# Reading an antibody interface on a MoaD/ThiS family protein

The target was a MoaD/ThiS family protein from the Asgard archaea. Its site combined a strand bearing alternating hydrophobic and acidic side chains with a neighbouring strand, a helix and a loop.

Target sequence: MAQVLVKFFATIREVTGVKSIELEVGNIRELLKLLVQTYGNKFKDTVLDNDTGELKQFFSCMINGKRIELLEGYDTVLKDNDAVALFPPVGGG

Starting antibody Fv: VH: QVQLQQSGPRLVRPSQTLSLTCAISGDSVSSSLVAWSWIRQSPSRGLEWLGRTYYLSRWYNDYAVSVKSRITVNPDTSRNQFTLQLNSVTPEDTALYYCARGVGRITISRFDYWGQGTLVTVSS VL: QSALTQPASVSGSPGQSITISCTGTSSVIGYMIPWTWYQQHPDKAPKVLLYYIFYRASGVSSRFSGSKSGNTASLTISGLQAEDQADYHCSSAAGEYTVVFGGGTKLTVL

Computed backbone of the complex, before any changes:
Amino acid sequence: MAQVLVKFFATIREVTGVKSIELEVGNIRELLKLLVQTYGNKFKDTVLDNDTGELKQFFSCMINGKRIELLEGYDTVLKDNDAVALFPPVGGG
Amino acid sequence: QVQLQQSGPRLVRPSQTLSLTCAISGDSVSSSLVAWSWIRQSPSRGLEWLGRTYYLSRWYNDYAVSVKSRITVNPDTSRNQFTLQLNSVTPEDTALYYCARGVGRITISRFDYWGQGTLVTVSS
Amino acid sequence: QSALTQPASVSGSPGQSITISCTGTSSVIGYMIPWTWYQQHPDKAPKVLLYYIFYRASGVSSRFSGSKSGNTASLTISGLQAEDQADYHCSSAAGEYTVVFGGGTKLTVL
Repeated sequence: MAQVLVKFFATIREVTGVKSIELEVGNIRELLKLLVQTYGNKFKDTVLDNDTGELKQFFSCMINGKRIELLEGYDTVLKDNDAVALFPPVGGG
Repeated sequence: QVQLQQSGPRLVRPSQTLSLTCAISGDSVSSSLVAWSWIRQSPSRGLEWLGRTYYLSRWYNDYAVSVKSRITVNPDTSRNQFTLQLNSVTPEDTALYYCARGVGRITISRFDYWGQGTLVTVSS
Repeated sequence: QSALTQPASVSGSPGQSITISCTGTSSVIGYMIPWTWYQQHPDKAPKVLLYYIFYRASGVSSRFSGSKSGNTASLTISGLQAEDQADYHCSSAAGEYTVVFGGGTKLTVL
């Protein structure tokens, strides 16, 4: 478990109603589950692929400015004070 | 185990300063993952968060709007404790005062360890 | 008025289930997360029961559960026992760097 700052951008921020939230989680997969529990089906249906529970195509997640694809994906272990950013598709879409 | 031990006077006269101390064992007042708060409880107001101090590269303070002009919370790293000073008290400041360790600095999640409580009466 | 509204009292008989509500104002929905519940017996400090709506703190019985619907968080106590008689407080963040408490609920076990 790590204490992390999660930042929401564009349409994701509209769904959550906040620009950021501080949460305790161990990895990105656990973070996404906690966010669904916190923000409900609107978050789930907007941001996640229903089949995988992972981000929809062209949504992105960065940890301290690095895309999780360059790390260990959704199983990337989070550390205290990490900043996690969630972005919708490029071009506002 | 984390333990918080409170001390300070239980009777304060109106217009004086209420001063309380919270000694910490099992953790450090300068721990960067937590914050150190004062919370009071009265029959008329219930639980009321007053303010806190925490360390993240430097010391920070946050205070409730209702007391911001009168409150100071200071750490003491050499004694591993933190203090409350509440100036210009009135009988409305009569309450049971707690110190507490808080989880979360930007988003305060919970207070997981509490002191024993000090009932402070502001009399006359 | 408090940003978190709780009933002043609830009661139940041993073995029953009871639910205590905590309702936030719609104007601060995004800043009222996470939701936390505390139990407070007489002459003792509050103790965390649940945080992040439904996660139980270490050592808390599975008889305590939490849920959220819209702006209302709920604490449910199943299999009510005499030792559950206590005050119950909800809390949540009220924006950055602050926290608010509900007014508290006195649970009486009949």

Every structure and outcome here was computed, and no affinity was measured. The prefixes H: and L: mark the antibody's heavy and light chains, each numbered sequentially, and unprefixed residues belong to the target. Each mutant was compared with the template, meaning the best design up to that point.

## The heavy chain at E24 and D80

The first mutant carried H:R110->L, in CDR-H3, where the arginine formed a salt bridge with E24 on the target's strand. Predicted binding was greatly diminished. The mutant could not be placed reliably on the target. Leucine has no charge to offer a glutamate, so losing the salt bridge was the likely cause.

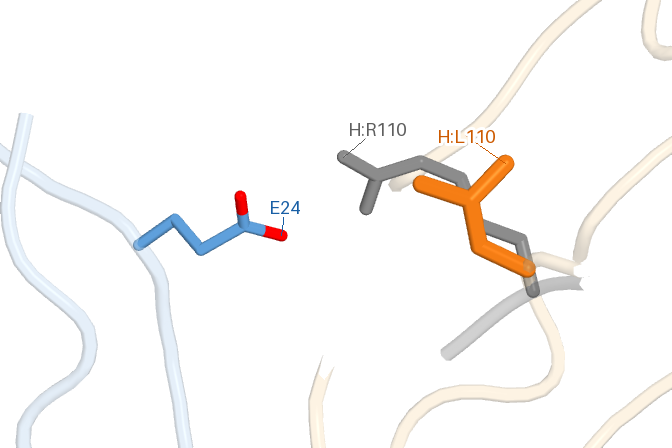
H:R110->L beside E24, laid onto the template's pose, with the old side chain gray, the new one orange and the target blue. These views use one predicted model apiece and draw its polar contacts as dashes; the discussion ignores those that don't recur across predictions.

H:L33, in CDR-H1, rested against the loop residue D80 and hydrogen-bonded to Q3 through its backbone. After H:L33->N, the binder was predicted to hold the target more loosely than the template did. Its position was uncertain. Asparagine is close to leucine in size but polar, which suggested that nonpolar packing mattered here.

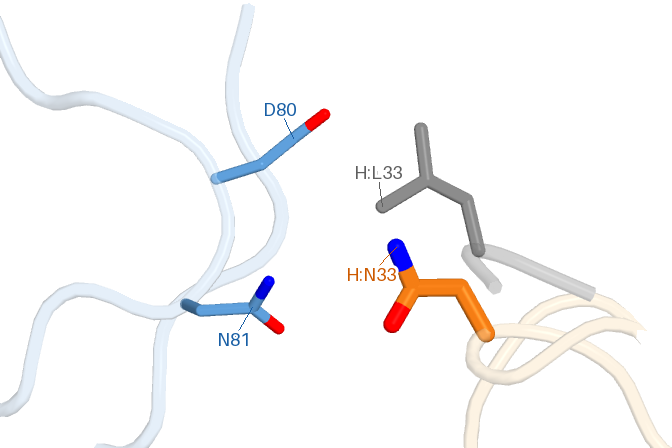
H:L33->N, with D80 and N81.

H:L33->Y put an aromatic ring in place of the same leucine beside Q3 and D80. Applied to the template, it strongly disfavored predicted binding. No dependable arrangement emerged, but the ring may have been too large for the space.

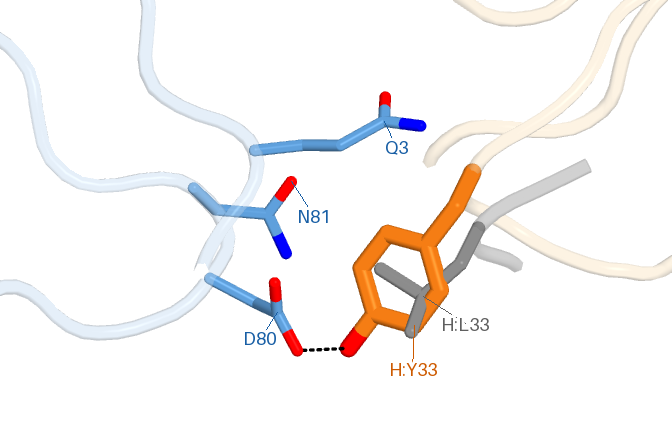
H:L33->Y, with Q3, D80 and N81.

With H:L33->T, the leucine lying against D80 became a small, branched residue with a hydroxyl. Modelled binding was diminished, and the contacts again could not be read with confidence. Threonine perhaps lacked the reach and nonpolar surface of leucine. The starting design remained the template.

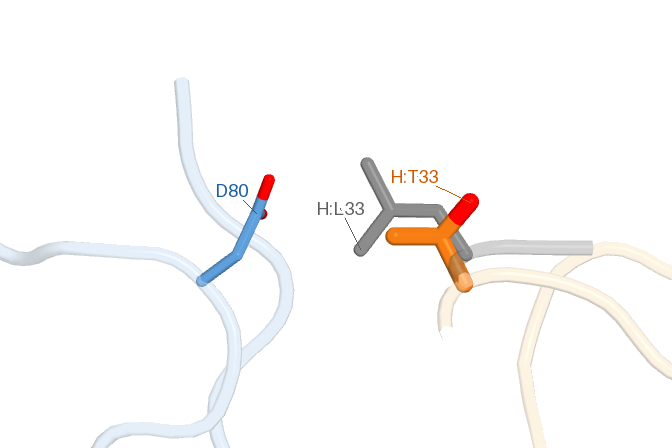
H:L33->T, with D80.

## CDR-L2 at the helix

L:F54 lay against Q37 on the target's helix. After L:F54->T, the binder was expected to hold on more tightly, and this mutant became the template. Threonine only grazed Q37, but the neighbouring L:I53 now packed against that glutamine. Removing the ring may have let the loop sit more comfortably along the helix.

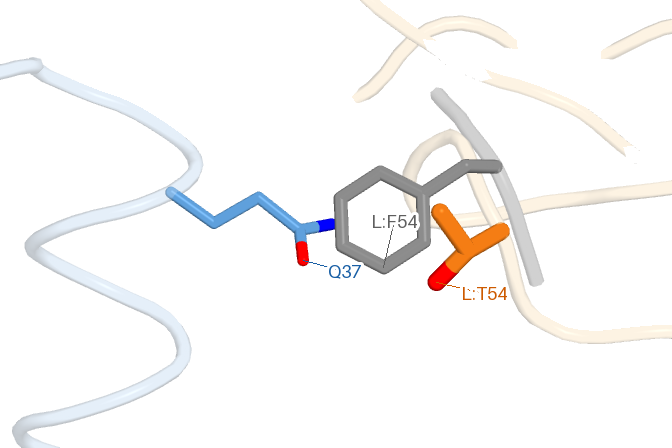
L:F54->T, with Q37.

## CDR-H3 and CDR-L3

H:V103->R introduced a positive charge into CDR-H3, where valine made only glancing contact with Q3 and E24. The change was binding-neutral in the prediction and was not kept. The arginine formed a salt bridge with E24, and the framework residue L:K68 gained a hydrogen bond to the backbone of T38. However, H:R105 lost its salt bridge with E22 and its hydrogen bond to N81, so gains and losses plausibly cancelled.

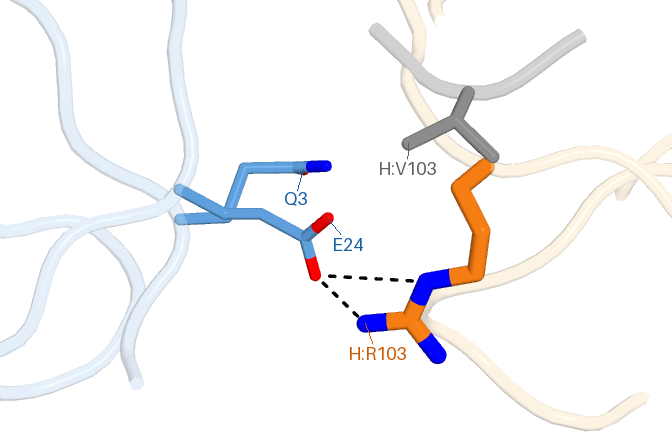
H:V103->R, with Q3 and E24.

Next came L:V99->Y, at a CDR-L3 position with no lasting contact with the target. Predicted binding was enhanced, and the change joined L:F54->T in the template. Tyrosine made no consistent target contact either, so the contacts did not explain the gain.

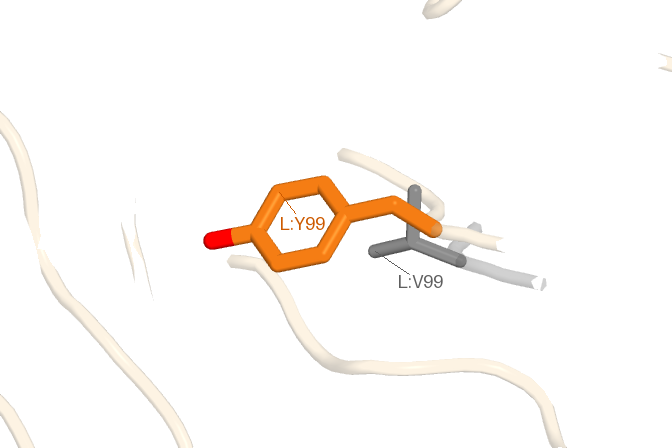
L:V99->Y, with no target residue near enough to draw.

## The light chain between strand and helix

L:Y52, in CDR-L2, packed against L23, E24 and L34. It also hydrogen-bonded to the side chain and backbone of E24, and through its own backbone to Q37. After L:Y52->S, the predicted hold was far looser than the template's. Serine merely brushed L34 and Q37. It retained a hydroxyl, but the ring was probably needed both to cover the leucines and to carry that hydroxyl to E24.

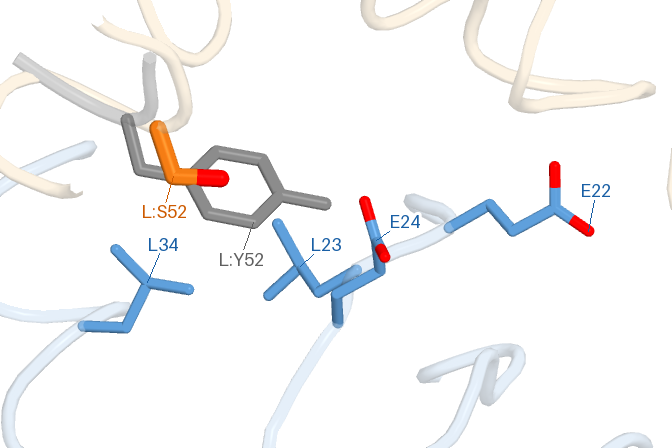
L:Y52->S, with E22, L23, E24 and L34.

L:P34->F replaced a CDR-L1 proline that had no stable target contact. Applied to the template, it left computed binding about the same, and proline stayed. The ring packed against I21, E22 and L23. Nearby, the backbone of L:G30 gained a hydrogen bond to Y39, L:Y31 met I21, and L:I33 met L23. Packing was lost between H:I106 and E22 and between L:Y52 and L34, so accommodating the ring may have cost as much as it brought.

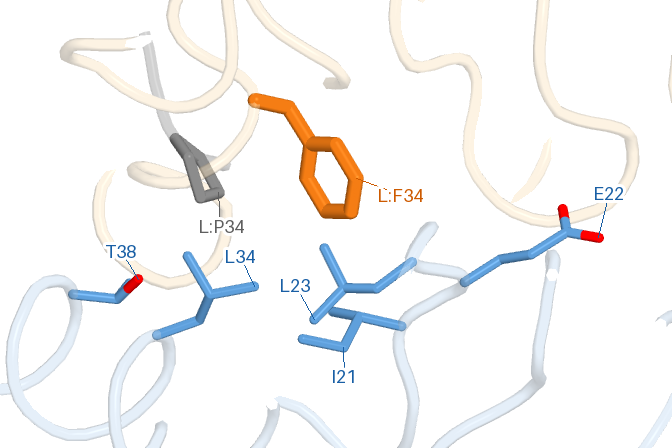
L:P34->F, with I21, E22, L23, L34 and T38.

## The heavy chain and the acidic residues

H:R110->Y exchanged the arginine paired with E24 for a neutral hydrogen-bond donor. Binding was sharply diminished in the prediction. Tyrosine did hydrogen-bond to E24, while H:L33 lost its packing against Q3 and H:I106 against E22. A neutral hydrogen bond apparently could not stand in for the charge pair.

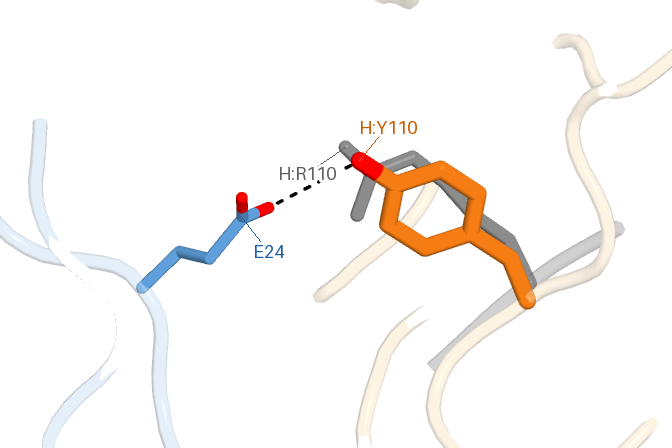
H:R110->Y, with E24.

H:R105, in CDR-H3, held E22 through a salt bridge and a backbone hydrogen bond, and also hydrogen-bonded to N81. After H:R105->G, the binder was expected to hold on much more loosely. No trustworthy pose was obtained. Glycine removes the side chain and makes a backbone more flexible, and either effect could have contributed.

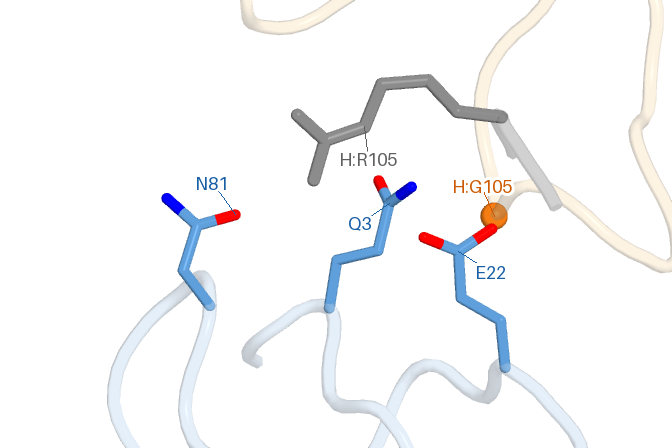
H:R105->G, laid onto the template's pose, with Q3, E22 and N81.

H:L33->H placed a polar ring where leucine, in this template, packed against Q3 and D80. The change disfavored modelled binding. Histidine scarcely touched either residue. Together with the asparagine, tyrosine and threonine mutants, this suggested a preference for leucine's shape and nonpolar character.

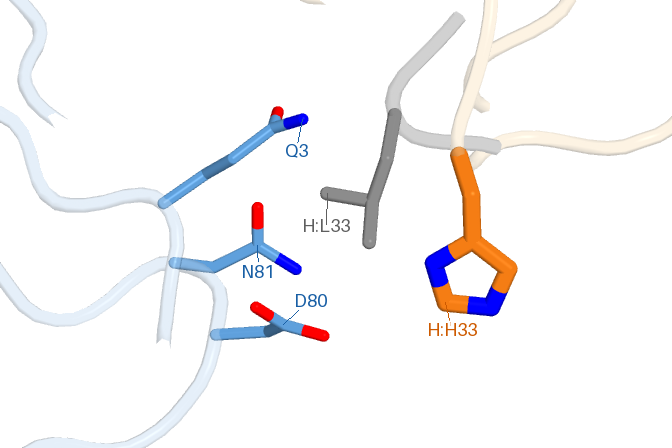
H:L33->H, with Q3, D80 and N81.

In H:R110->M, the salt-bridge partner of E24 became a long, flexible, uncharged residue. Predicted binding fell steeply, and the complex could not be modelled with confidence. Leucine, tyrosine and methionine differ in shape yet all fared badly, pointing to the missing positive charge.

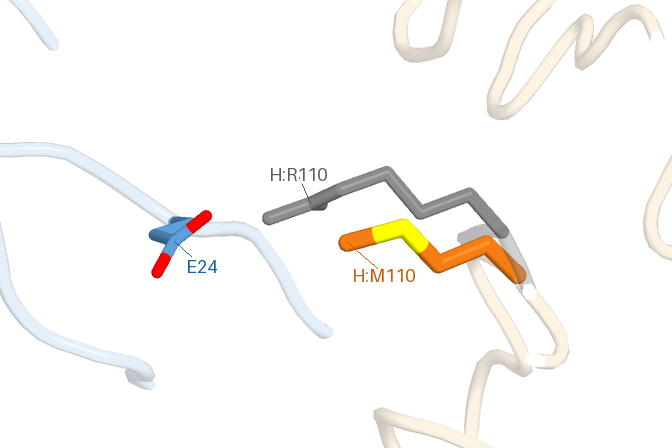
H:R110->M, with E24.

## CDR-L1 and CDR-H3 along the strand

The template still carried L:P34, which made no persistent contact with the target. After L:P34->V, the binder was predicted to hold on more tightly, and the change was carried forward. Valine itself only skimmed E22 and L23. Around it, L:G30 gained a backbone hydrogen bond to Y39, L:Y31 packed against I21, and L:I33 against L23. Meanwhile H:I106 lost its packing against E22 and L:Y52 against L34.

Phenylalanine had produced the same surrounding shifts without a benefit, so these alone did not explain the result. Replacing proline may have let the loop settle against the target, with the smaller valine easier to accommodate.

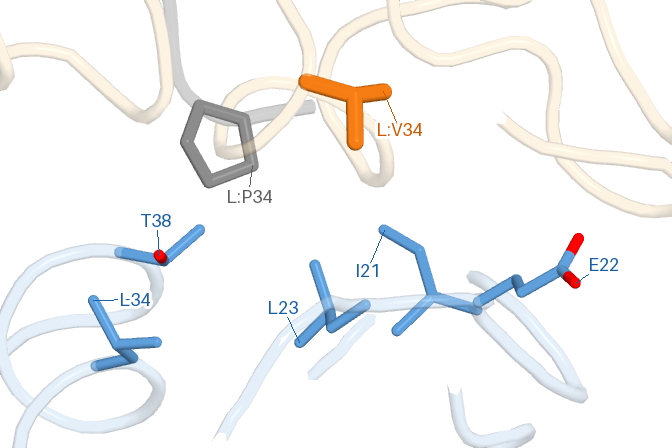
L:P34->V, with I21, E22, L23, L34 and T38.

H:V103->R was then applied to the new template, where that valine still lay at the fringe of Q3 and E24. It was predicted to be binding-neutral and was set aside. Arginine again paired with E24, and H:G104 gained a backbone hydrogen bond to Q3. In exchange, H:L33 lost its backbone bond to Q3, H:R105 its salt bridge with E22, and L:Y52 its bond to the E24 side chain. The extra charge seemed to redistribute interactions without a net gain.

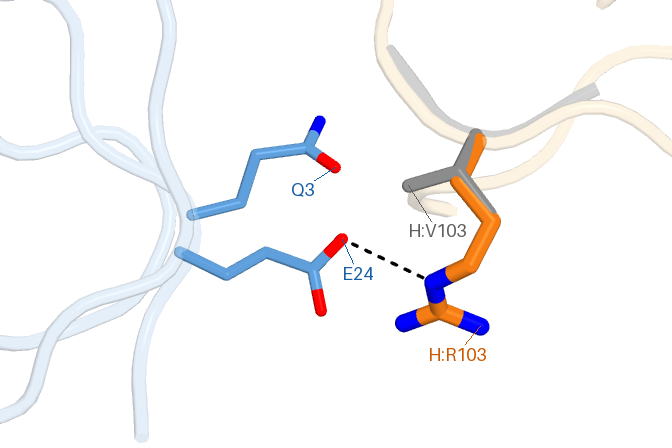
H:V103->R, with Q3 and E24.

L:W35->L reduced the bulk of a CDR-L1 residue that had no regular contact with the target. Computed binding was essentially unaffected, and tryptophan was retained. Leucine likewise made no lasting contact, although H:I106 regained its packing against E22. This side chain probably contributed little directly to the interface.

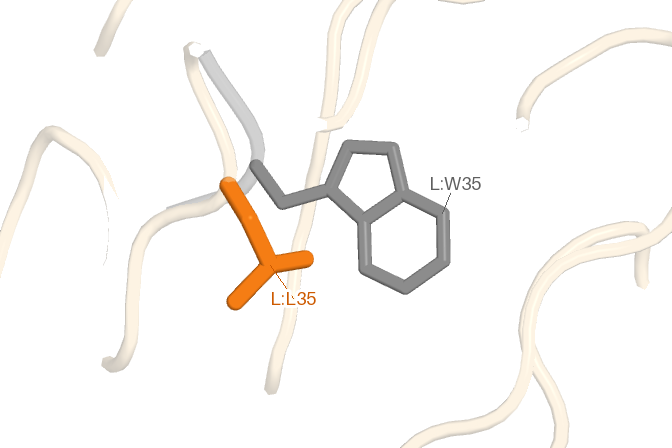
L:W35->L, with no target residue near enough to draw.

## The whole interface

The best design carried L:P34->V + L:F54->T + L:V99->Y, and its predicted binding was far better than that of the start. Its interface was modelled with confidence.

Best design: VH: QVQLQQSGPRLVRPSQTLSLTCAISGDSVSSSLVAWSWIRQSPSRGLEWLGRTYYLSRWYNDYAVSVKSRITVNPDTSRNQFTLQLNSVTPEDTALYYCARGVGRITISRFDYWGQGTLVTVSS VL: QSALTQPASVSGSPGQSITISCTGTSSVIGYMIVWTWYQQHPDKAPKVLLYYITYRASGVSSRFSGSKSGNTASLTISGLQAEDQADYHCSSAAGEYTYVFGGGTKLTVL

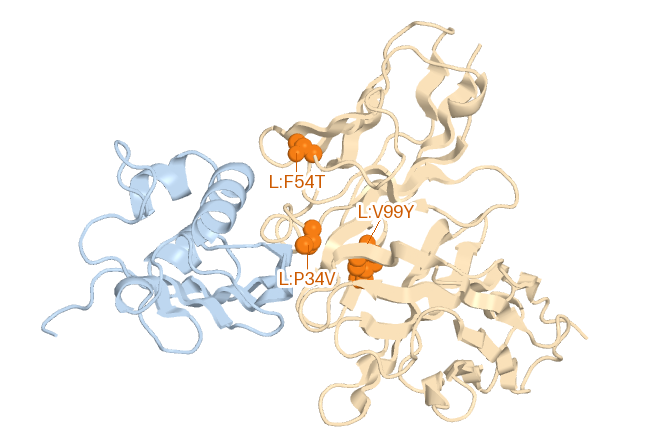
The final complex, with the target pale blue, the binder pale orange and the side chains that differ from the start as orange spheres.

The predictions favored a binder that met the acidic strand with two arginines, H:R105 for E22 and H:R110 for E24. They also favored tyrosine at L:52, combining packing with hydrogen bonds to E24, and leucine at H:33, beside Q3 and D80. In the final model, H:I106 and H:T107 added backbone hydrogen bonds to E22, L:Y31 and L:I33 covered the hydrophobic patch around I21, and L:E96 paired with K19, although none of these positions was varied.

At the margins, the predictions preferred modest, branched side chains, with valine at L:34 and threonine at L:54. They also preferred tyrosine at L:99, for no evident reason. A further arginine near E24 or a large ring at L:34 brought new contacts but no predicted advantage. What the predictions argued against was removing the charge at H:105 or H:110, shrinking L:Y52 to serine, and putting polar or aromatic side chains at H:33.